The target is a helix-turn-helix domain containing protein from Erysipelotrichales.

Target sequence: MSKTNKIKSLLALKGVKSVDYTYALGLSRPQALNTKYSRDAFSGDDLIRLAELTGTRLAFIDPRTREPLVLFEADDVKPKDTDD

Starting nanobody, numbered sequentially: QVQLVESGGGSVQAGGSLRLSCAASGNISDFVFLGWFRQAPGKEREGVAALFIEDGFEYYADSVKGRFTVSLDNAKNTVYLQMNSLKPEDTALYYCAARPKSDYDDSDALDPELYWGQGTQVTVSA

Here is the predicted structure of the unmutated complex.
């Protein structure tokens, strides 16, 4: 199952529209998101923004215990022009 | 077209249980997920629980996790929602929903079109 398939399912289950995900990604038009969908091209930052938008958390889970090991936050997404 | 027929709604007191059923037409393997949404008066429709067909993953909204269980009888093309420890805030119209596989590949729409049942009322009194 593709990332696109899972992303669209999460949006549907959470009642969030793809147009809102377009804006959360900083894209100006829905066609740009549709291109990412068709290419299955999502970065870690894209997934962190998805989690923020849907009220969920991006995490690495221990497959044995199913406990979260590392959680990502919206603040982990840095602006492109951070020069320090 | 996929038809989804719900049953099992009704009225119960808080702490009670109900089991909803949804018979789906067609082949189960044609779906990404089968599941349940609900809409309380004055609120938006929300996802409650869903079963992802390919890998068996079970989605639950935080508000129902540990109390509700989604399951599938593949031979009957029927998805169930077992609702335990019901609370007054679970009162809503419950819809069976299906996401078909074909929508994610070739749709002009960015969001998948879900198939919906007509809904079954669940009322939980204090």
């Amino acid at each position: 199952m593709s990332k696109t398939n899972k992303i669209k399912s999460l949006l549907a289950l959470k009642g969030v529209k793809s147009v809102d995900y377009t804006y959360a990604l900083g894209l100006s038009r829905p066609q740009a998101l549709n291109t990412k969908y068709s290419r299955d091209a999502f970065s870690g930052d894209d997934l962190i923004r998805l989690a923020e938008l849907t009220g969920t958390r991006l995490a690495f889970i221990d497959p044995r215990t199913r406990e979260p090991l590392v959680l990502f936050e919206a603040d982990d997404v840095k602006p492109k022009d951070t020069d320090d | 077209q996929v038809q989804l027929v719900e049953s099992g709604g009704g009225s119960v007191q808080a702490g009670g249980s109900l089991r909803l059923s949804c018979a789906a037409s067609g082949n189960i393997s044609d779906f990404v997920f089968l599941g349940w949404f609900r809409q309380a008066p004055g609120k938006e429709r929300e996802g409650v629980a869903a079963l992802f067909i390919e890998d068996g993953f079970e989605y639950y909204a935080d508000s129902v996790k540990g109390r509700f269980t989604v399951s599938l009888d593949n031979a009957k093309n029927t998805v169930y929602l077992q609702m335990n420890s019901l609370k007054p805030e679970d009162t809503a119209l419950y819809y069976c929903a299906a996401r078909p596989k074909s929508d994610y590949d070739d749709s002009d729409a960015l969001d998948p079109e879900l198939y919906w049942g007509q809904g079954t009322q669940v009322t939980v009194s204090a």

All structures and outcomes here are computed predictions, untested by experiment.

## Round 1

Q: What do A50L, Y59N, L110Q and P112E do together? Binder A50 touches target L13; Y59 touches L13 and K14; L110 touches S18, P30, N34 and Y37; and P112 touches K8.

A: The variant ranks far worse, so the starting design remains the incumbent, the best so far. The model finds no reliable placement, and no single mutation can be blamed.

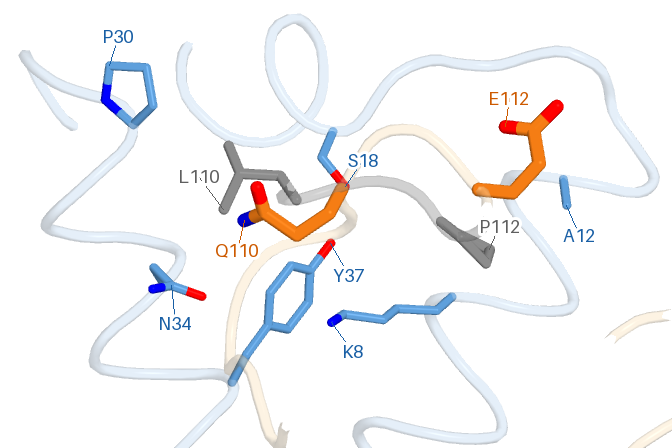
L110Q and P112E, overlaid on the earlier pose near target K8, S18 and Y37, with old side chains gray, new ones orange and target residues blue. These views use one predicted model apiece and draw its polar contacts as dashes; the text goes by what most predictions agree on, which may be fewer bonds.

## Round 2

Q: Binder R99, in CDR3, hydrogen-bonds to target S9 and the N5 backbone. How does R99M fare?

A: Predicted binding is stronger, and this becomes the incumbent. M99 lies against target N5, K8 and S9, while binder E54 gains contact with M1. An uncharged chain probably sits more comfortably than arginine beside positive K8.

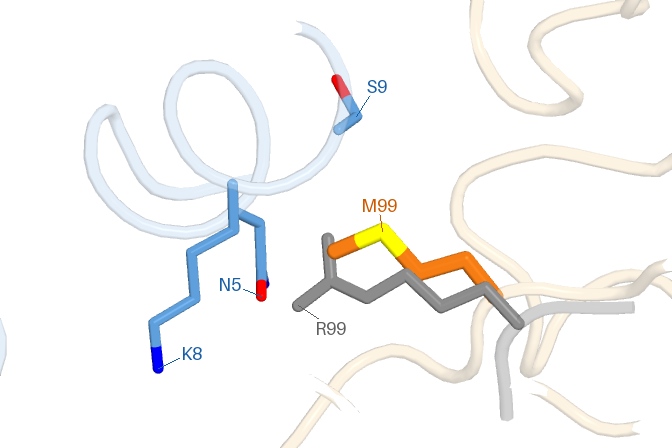
R99M with target N5, K8 and S9.

## Round 3

Q: What happens with L110G, where the CDR3 leucine rests on target S18, P30, N34 and Y37?

A: It ranks about the same and is not kept. Glycine only grazes target K8, S18, N34 and Y37, suggesting that leucine's packing adds little overall.

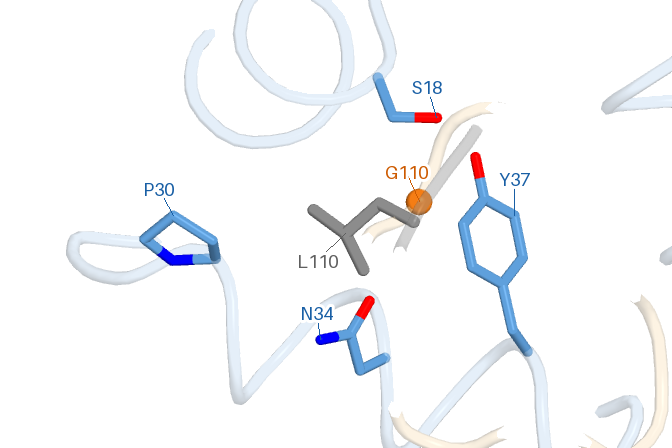
L110G with target S18, P30, N34 and Y37.

## Round 4

Q: F52, in the binder's CDR2, covers target S9 and L13. What does F52I do?

A: The score is essentially unchanged, and the incumbent stays. I52 meets target M1 instead; binder F33 gains A12, while M99 loses N5. These shifts may cancel out.

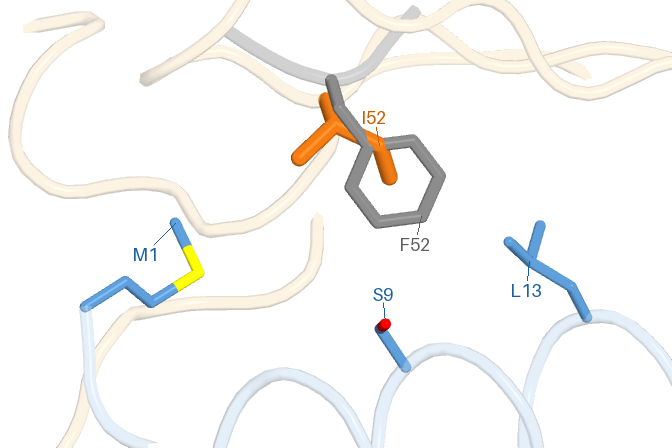
F52I with target M1, S9 and L13.

## Round 5

Q: What about E54D, Y59D, Y104L and S107A? Binder E54 touches target M1, Y59 touches L13 and K14, Y104 has no stable partner, and S107's backbone hydrogen-bonds to N34.

A: The calculation strongly disfavors the set. D59 forms a salt bridge with target K14 and L104 meets N5, but the pose moves, and binder V32, F37 and F52 lose packing. The new charge pair apparently cannot compensate.

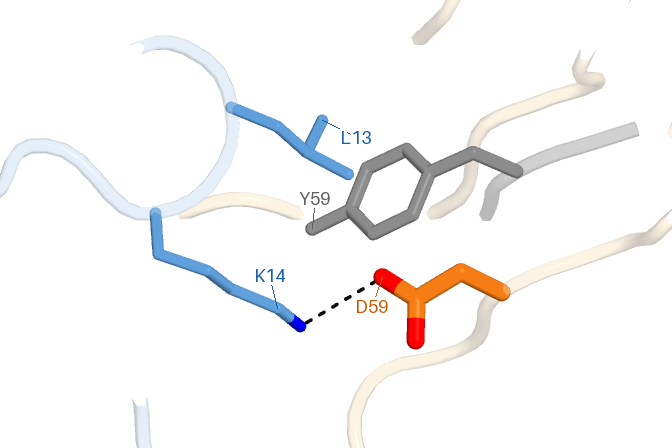
Y59D with target L13 and K14.

## Round 6

Q: How do V32I, F33L, L110I and D111G fare? In CDR1, V32 touches target M1 and N5, and F33 touches S9 and L13. L110 rests on the patch around Y37, while D111 touches K17 and hydrogen-bonds to S18.

A: Predicted binding is much weaker. I32 keeps only target N5, L33 keeps only L13, and I110 trades packing for a backbone bond to S18. G111 loses aspartate's hydrogen bonds. Any of these losses could contribute.

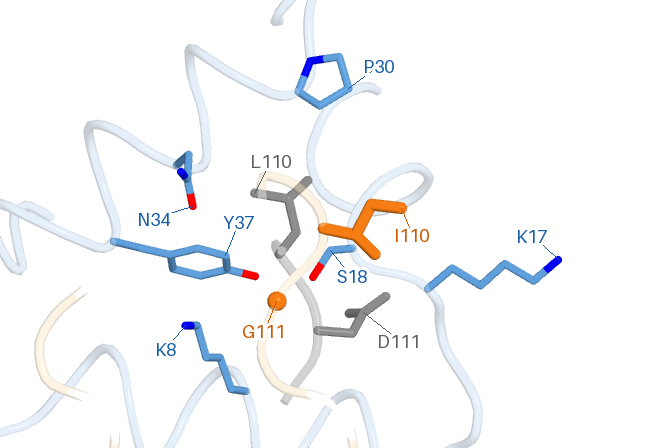
L110I and D111G with target K17, S18 and Y37.

## Round 7

Q: Binder E54 touches target M1, Y59 touches L13 and K14, K101 grazes M1 and N5, and S107 hydrogen-bonds to N34. What follows from E54L, Y59L, K101Y and S107N?

A: The variant is far inferior by the score. L54 retains target M1 and Y101 meets N5, but L59 loses K14 and N107 loses N34. Removing the ring at 59 may matter, though it is not isolated here.

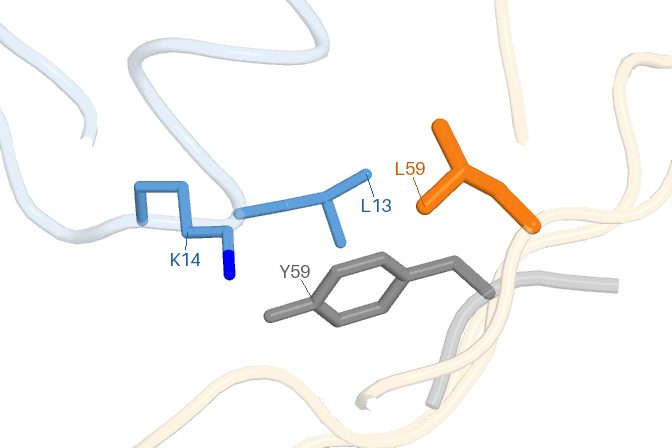
Y59L with target L13 and K14.

## Round 8

Q: Does K101R matter, given that this CDR3 lysine only brushes target M1 and N5?

A: The ranking holds level, and lysine stays. Arginine brushes the same residues, as might be expected of a charge-preserving swap at the interface's edge.

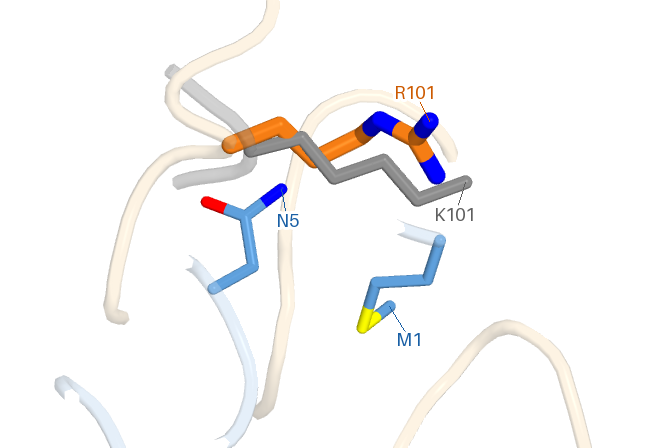
K101R with target M1 and N5.

## Round 9

Q: Y104, in CDR3, has no lasting target contact. What does Y104P do?

A: The calculation shows no real preference, so tyrosine stays. Proline grazes target S38. Binder S102 and A109 gain hydrogen bonds to N5 and K8 respectively, with no evident benefit.

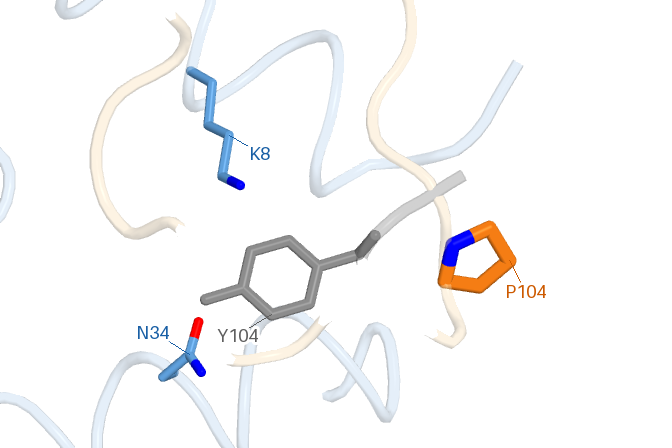
Y104P with target K8 and N34.

## Round 10

Q: What do S102Y, D108P, A109T and L110G do to CDR3? S102 grazes target N5, D108 and A109 lack stable partners, and L110 rests on S18, P30, N34 and Y37.

A: The variant ranks better, and all four mutations enter the incumbent. Y102 lies against target T4, K8, Y37 and S38, with a backbone hydrogen bond to N5. Backbone bonds also link P108 to N34 and G110 to K8 and S18, while T109 makes only light contact.

The ring plausibly fills space that serine left empty, and proline and glycine may help shape the loop. L110G alone made little difference, and the others cannot be credited individually.

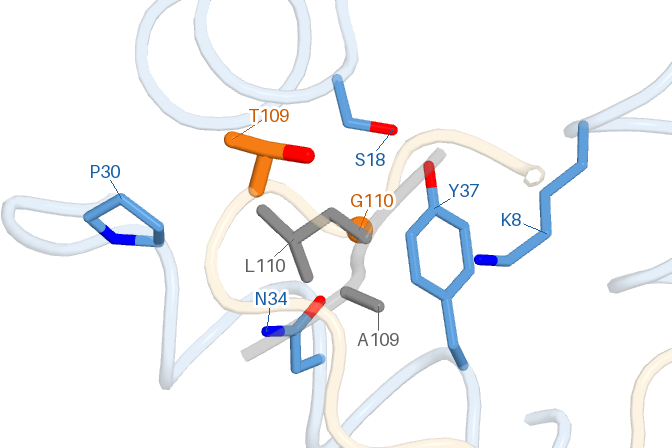
L110G and A109T with target K8, S18, N34 and Y37.

## Round 11

Q: F33, in CDR1, covers target S9 and L13. What is the effect of F33V?

A: By the model, this variant is less likely to bind. Valine just reaches target S9 and loses L13, probably being too short. A new salt bridge from binder D55 to target K6 does not rescue it.

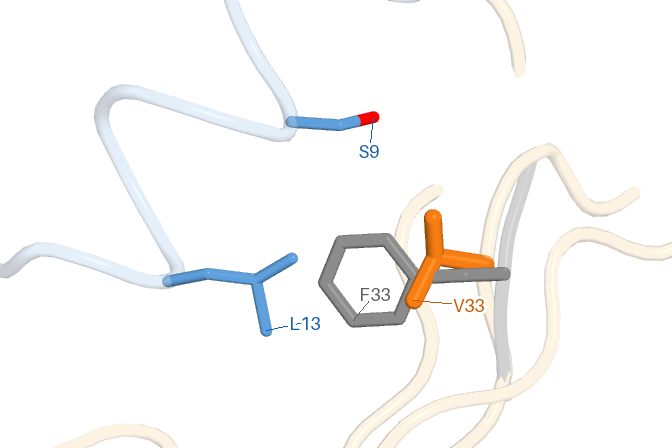
F33V with target S9 and L13.

## Round 12

Q: In the incumbent, CDR2's Y59 rests on target L13. How does Y59E fare?

A: Predicted binding is far weaker. Glutamate scarcely contacts L13, and binder Y102 loses target S38. This lone mutation suggests that a charged group is a poor substitute for a ring against leucine, even with target K14 nearby.

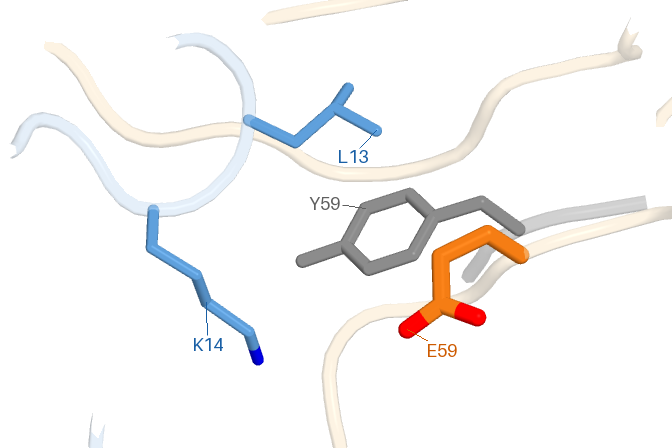
Y59E with target L13 and K14.

## Round 13

Q: What about V32I, F33I, G110F and L114F? Binder V32 touches target M1 and N5, F33 touches S9 and L13, G110's backbone bonds to K8 and S18, and L114 grazes A12.

A: They rank far worse, and the model cannot place the binder with confidence. Losing F33's ring or crowding position 110 could contribute, but there are no dependable contacts to check.

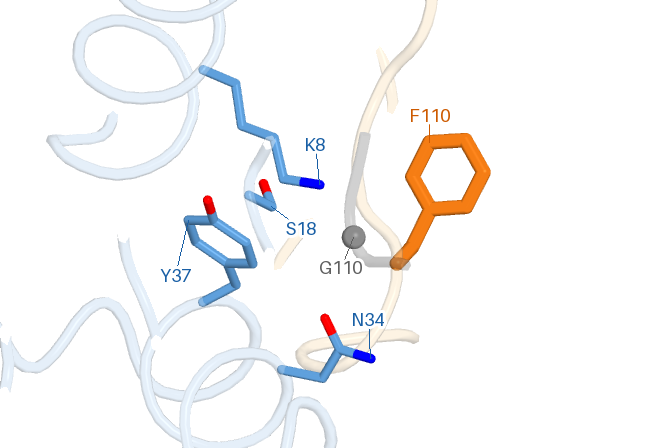
G110F, overlaid on the earlier pose, with target K8, S18, N34 and Y37.

## Round 14

Q: Binder V32 touches target M1 and N5, T109 grazes S18, V19 and N34, G110 bonds to K8 and S18, and D111 holds K17 and S18. What do V32N, T109Y, G110I and D111Y do?

A: The calculation disfavors them. N32 hydrogen-bonds to the target N5 backbone, but Y109 only skims N34, I110 and Y111 have no stable partners, and binder P112 loses K8. The added bulk may lift this stretch of CDR3 away.

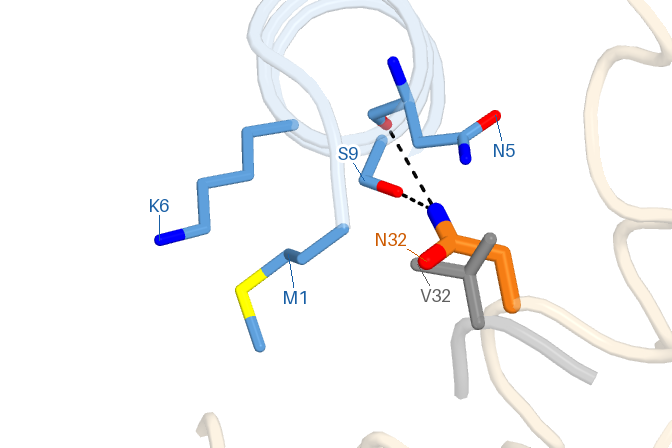
V32N with target M1, N5, K6 and S9.

## Round 15

Q: How do F52I, Y102D, Y104H and D111G fare? Binder F52 covers target S9 and L13; Y102 spans T4, K8, Y37 and S38; Y104 touches S38; and D111 holds K17 and S18.

A: The result is far inferior by the score. I52 and H104 lose steady contact, D102 keeps only its backbone bond to target N5, and G111 merely grazes S18. Since F52I was tolerated earlier, the CDR3 losses are likelier causes.

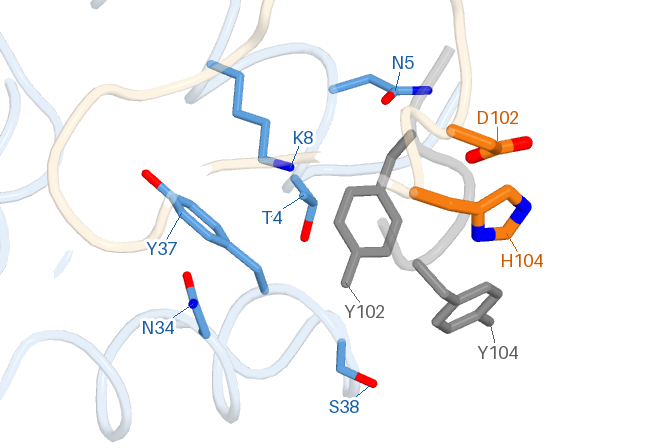
Y102D and Y104H with target T4, K8, Y37 and S38.

## Round 16

Q: What does Y102F change, given that this CDR3 tyrosine spans target T4, K8, Y37 and S38 and bonds through its backbone to N5?

A: It ranks about equally, and tyrosine stays. Phenylalanine preserves these contacts, suggesting that the hydroxyl is dispensable.

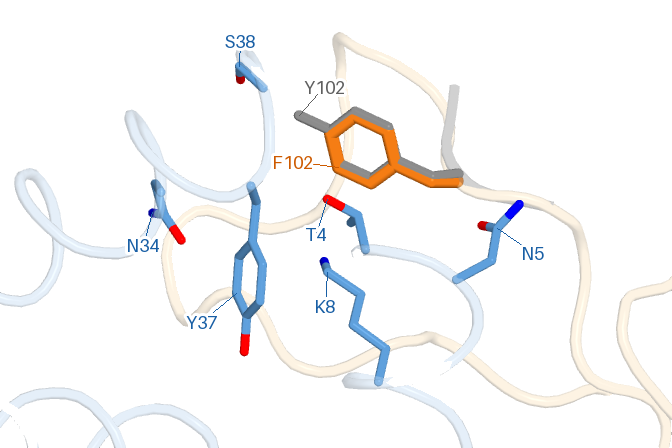
Y102F with target T4, N5, K8, Y37 and S38.

## Round 17

Q: V32, in CDR1, sits against target M1 and N5. What does V32L do?

A: It ranks worse. Leucine keeps both contacts and binder D103 gains a salt bridge to target K8, but binder E54 loses M1 and Y102 loses T4. The longer side chain may displace neighboring loops.

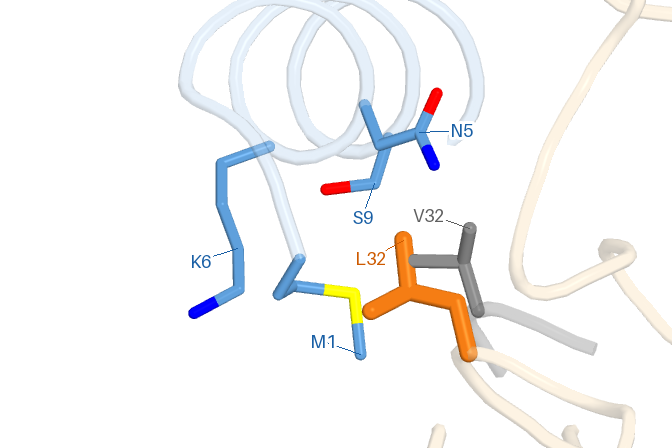
V32L with target M1, N5, K6 and S9.

## What the predictions favor

The best design comes from round 10 and carries R99M, S102Y, D108P, A109T and L110G. It ranks far better than the start, with a confidently modelled interface.

Final sequence: QVQLVESGGGSVQAGGSLRLSCAASGNISDFVFLGWFRQAPGKEREGVAALFIEDGFEYYADSVKGRFTVSLDNAKNTVYLQMNSLKPEDTALYYCAAMPKYDYDDSPTGDPELYWGQGTQVTVSA

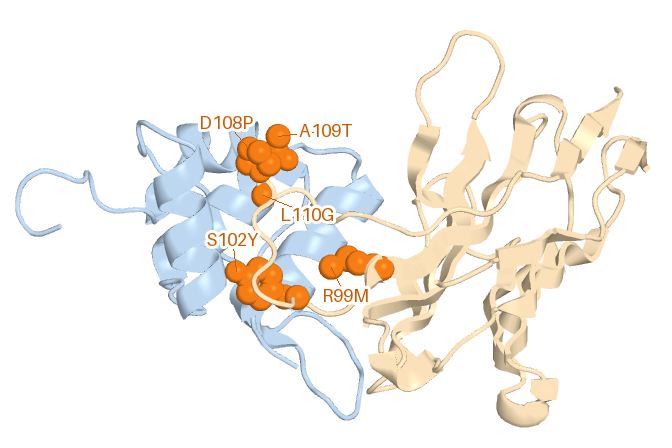
The final complex, with the target pale blue, the binder pale orange and mutated side chains as orange spheres.

The predictions favor a nonpolar surface around target L13, supplied by binder F33, F37, A50, F52 and Y59, with a backbone bond from G47. The rings at 33 and 59 appear especially valuable, while 52 tolerates isoleucine. Along target N5, K8 and S9, methionine is preferred to arginine at binder 99, and compact valine suits 32.

The favored CDR3 has an aromatic ring at 102, against target T4, K8, Y37 and S38. It makes backbone bonds through 107, 108 and 110, and keeps D111 for target S18, though 111 is never tested alone. Positions 101 and 104 appear more forgiving.

The predictions argue against shrinking F33, putting an acid at 59, lengthening V32, or giving up packing for a salt bridge.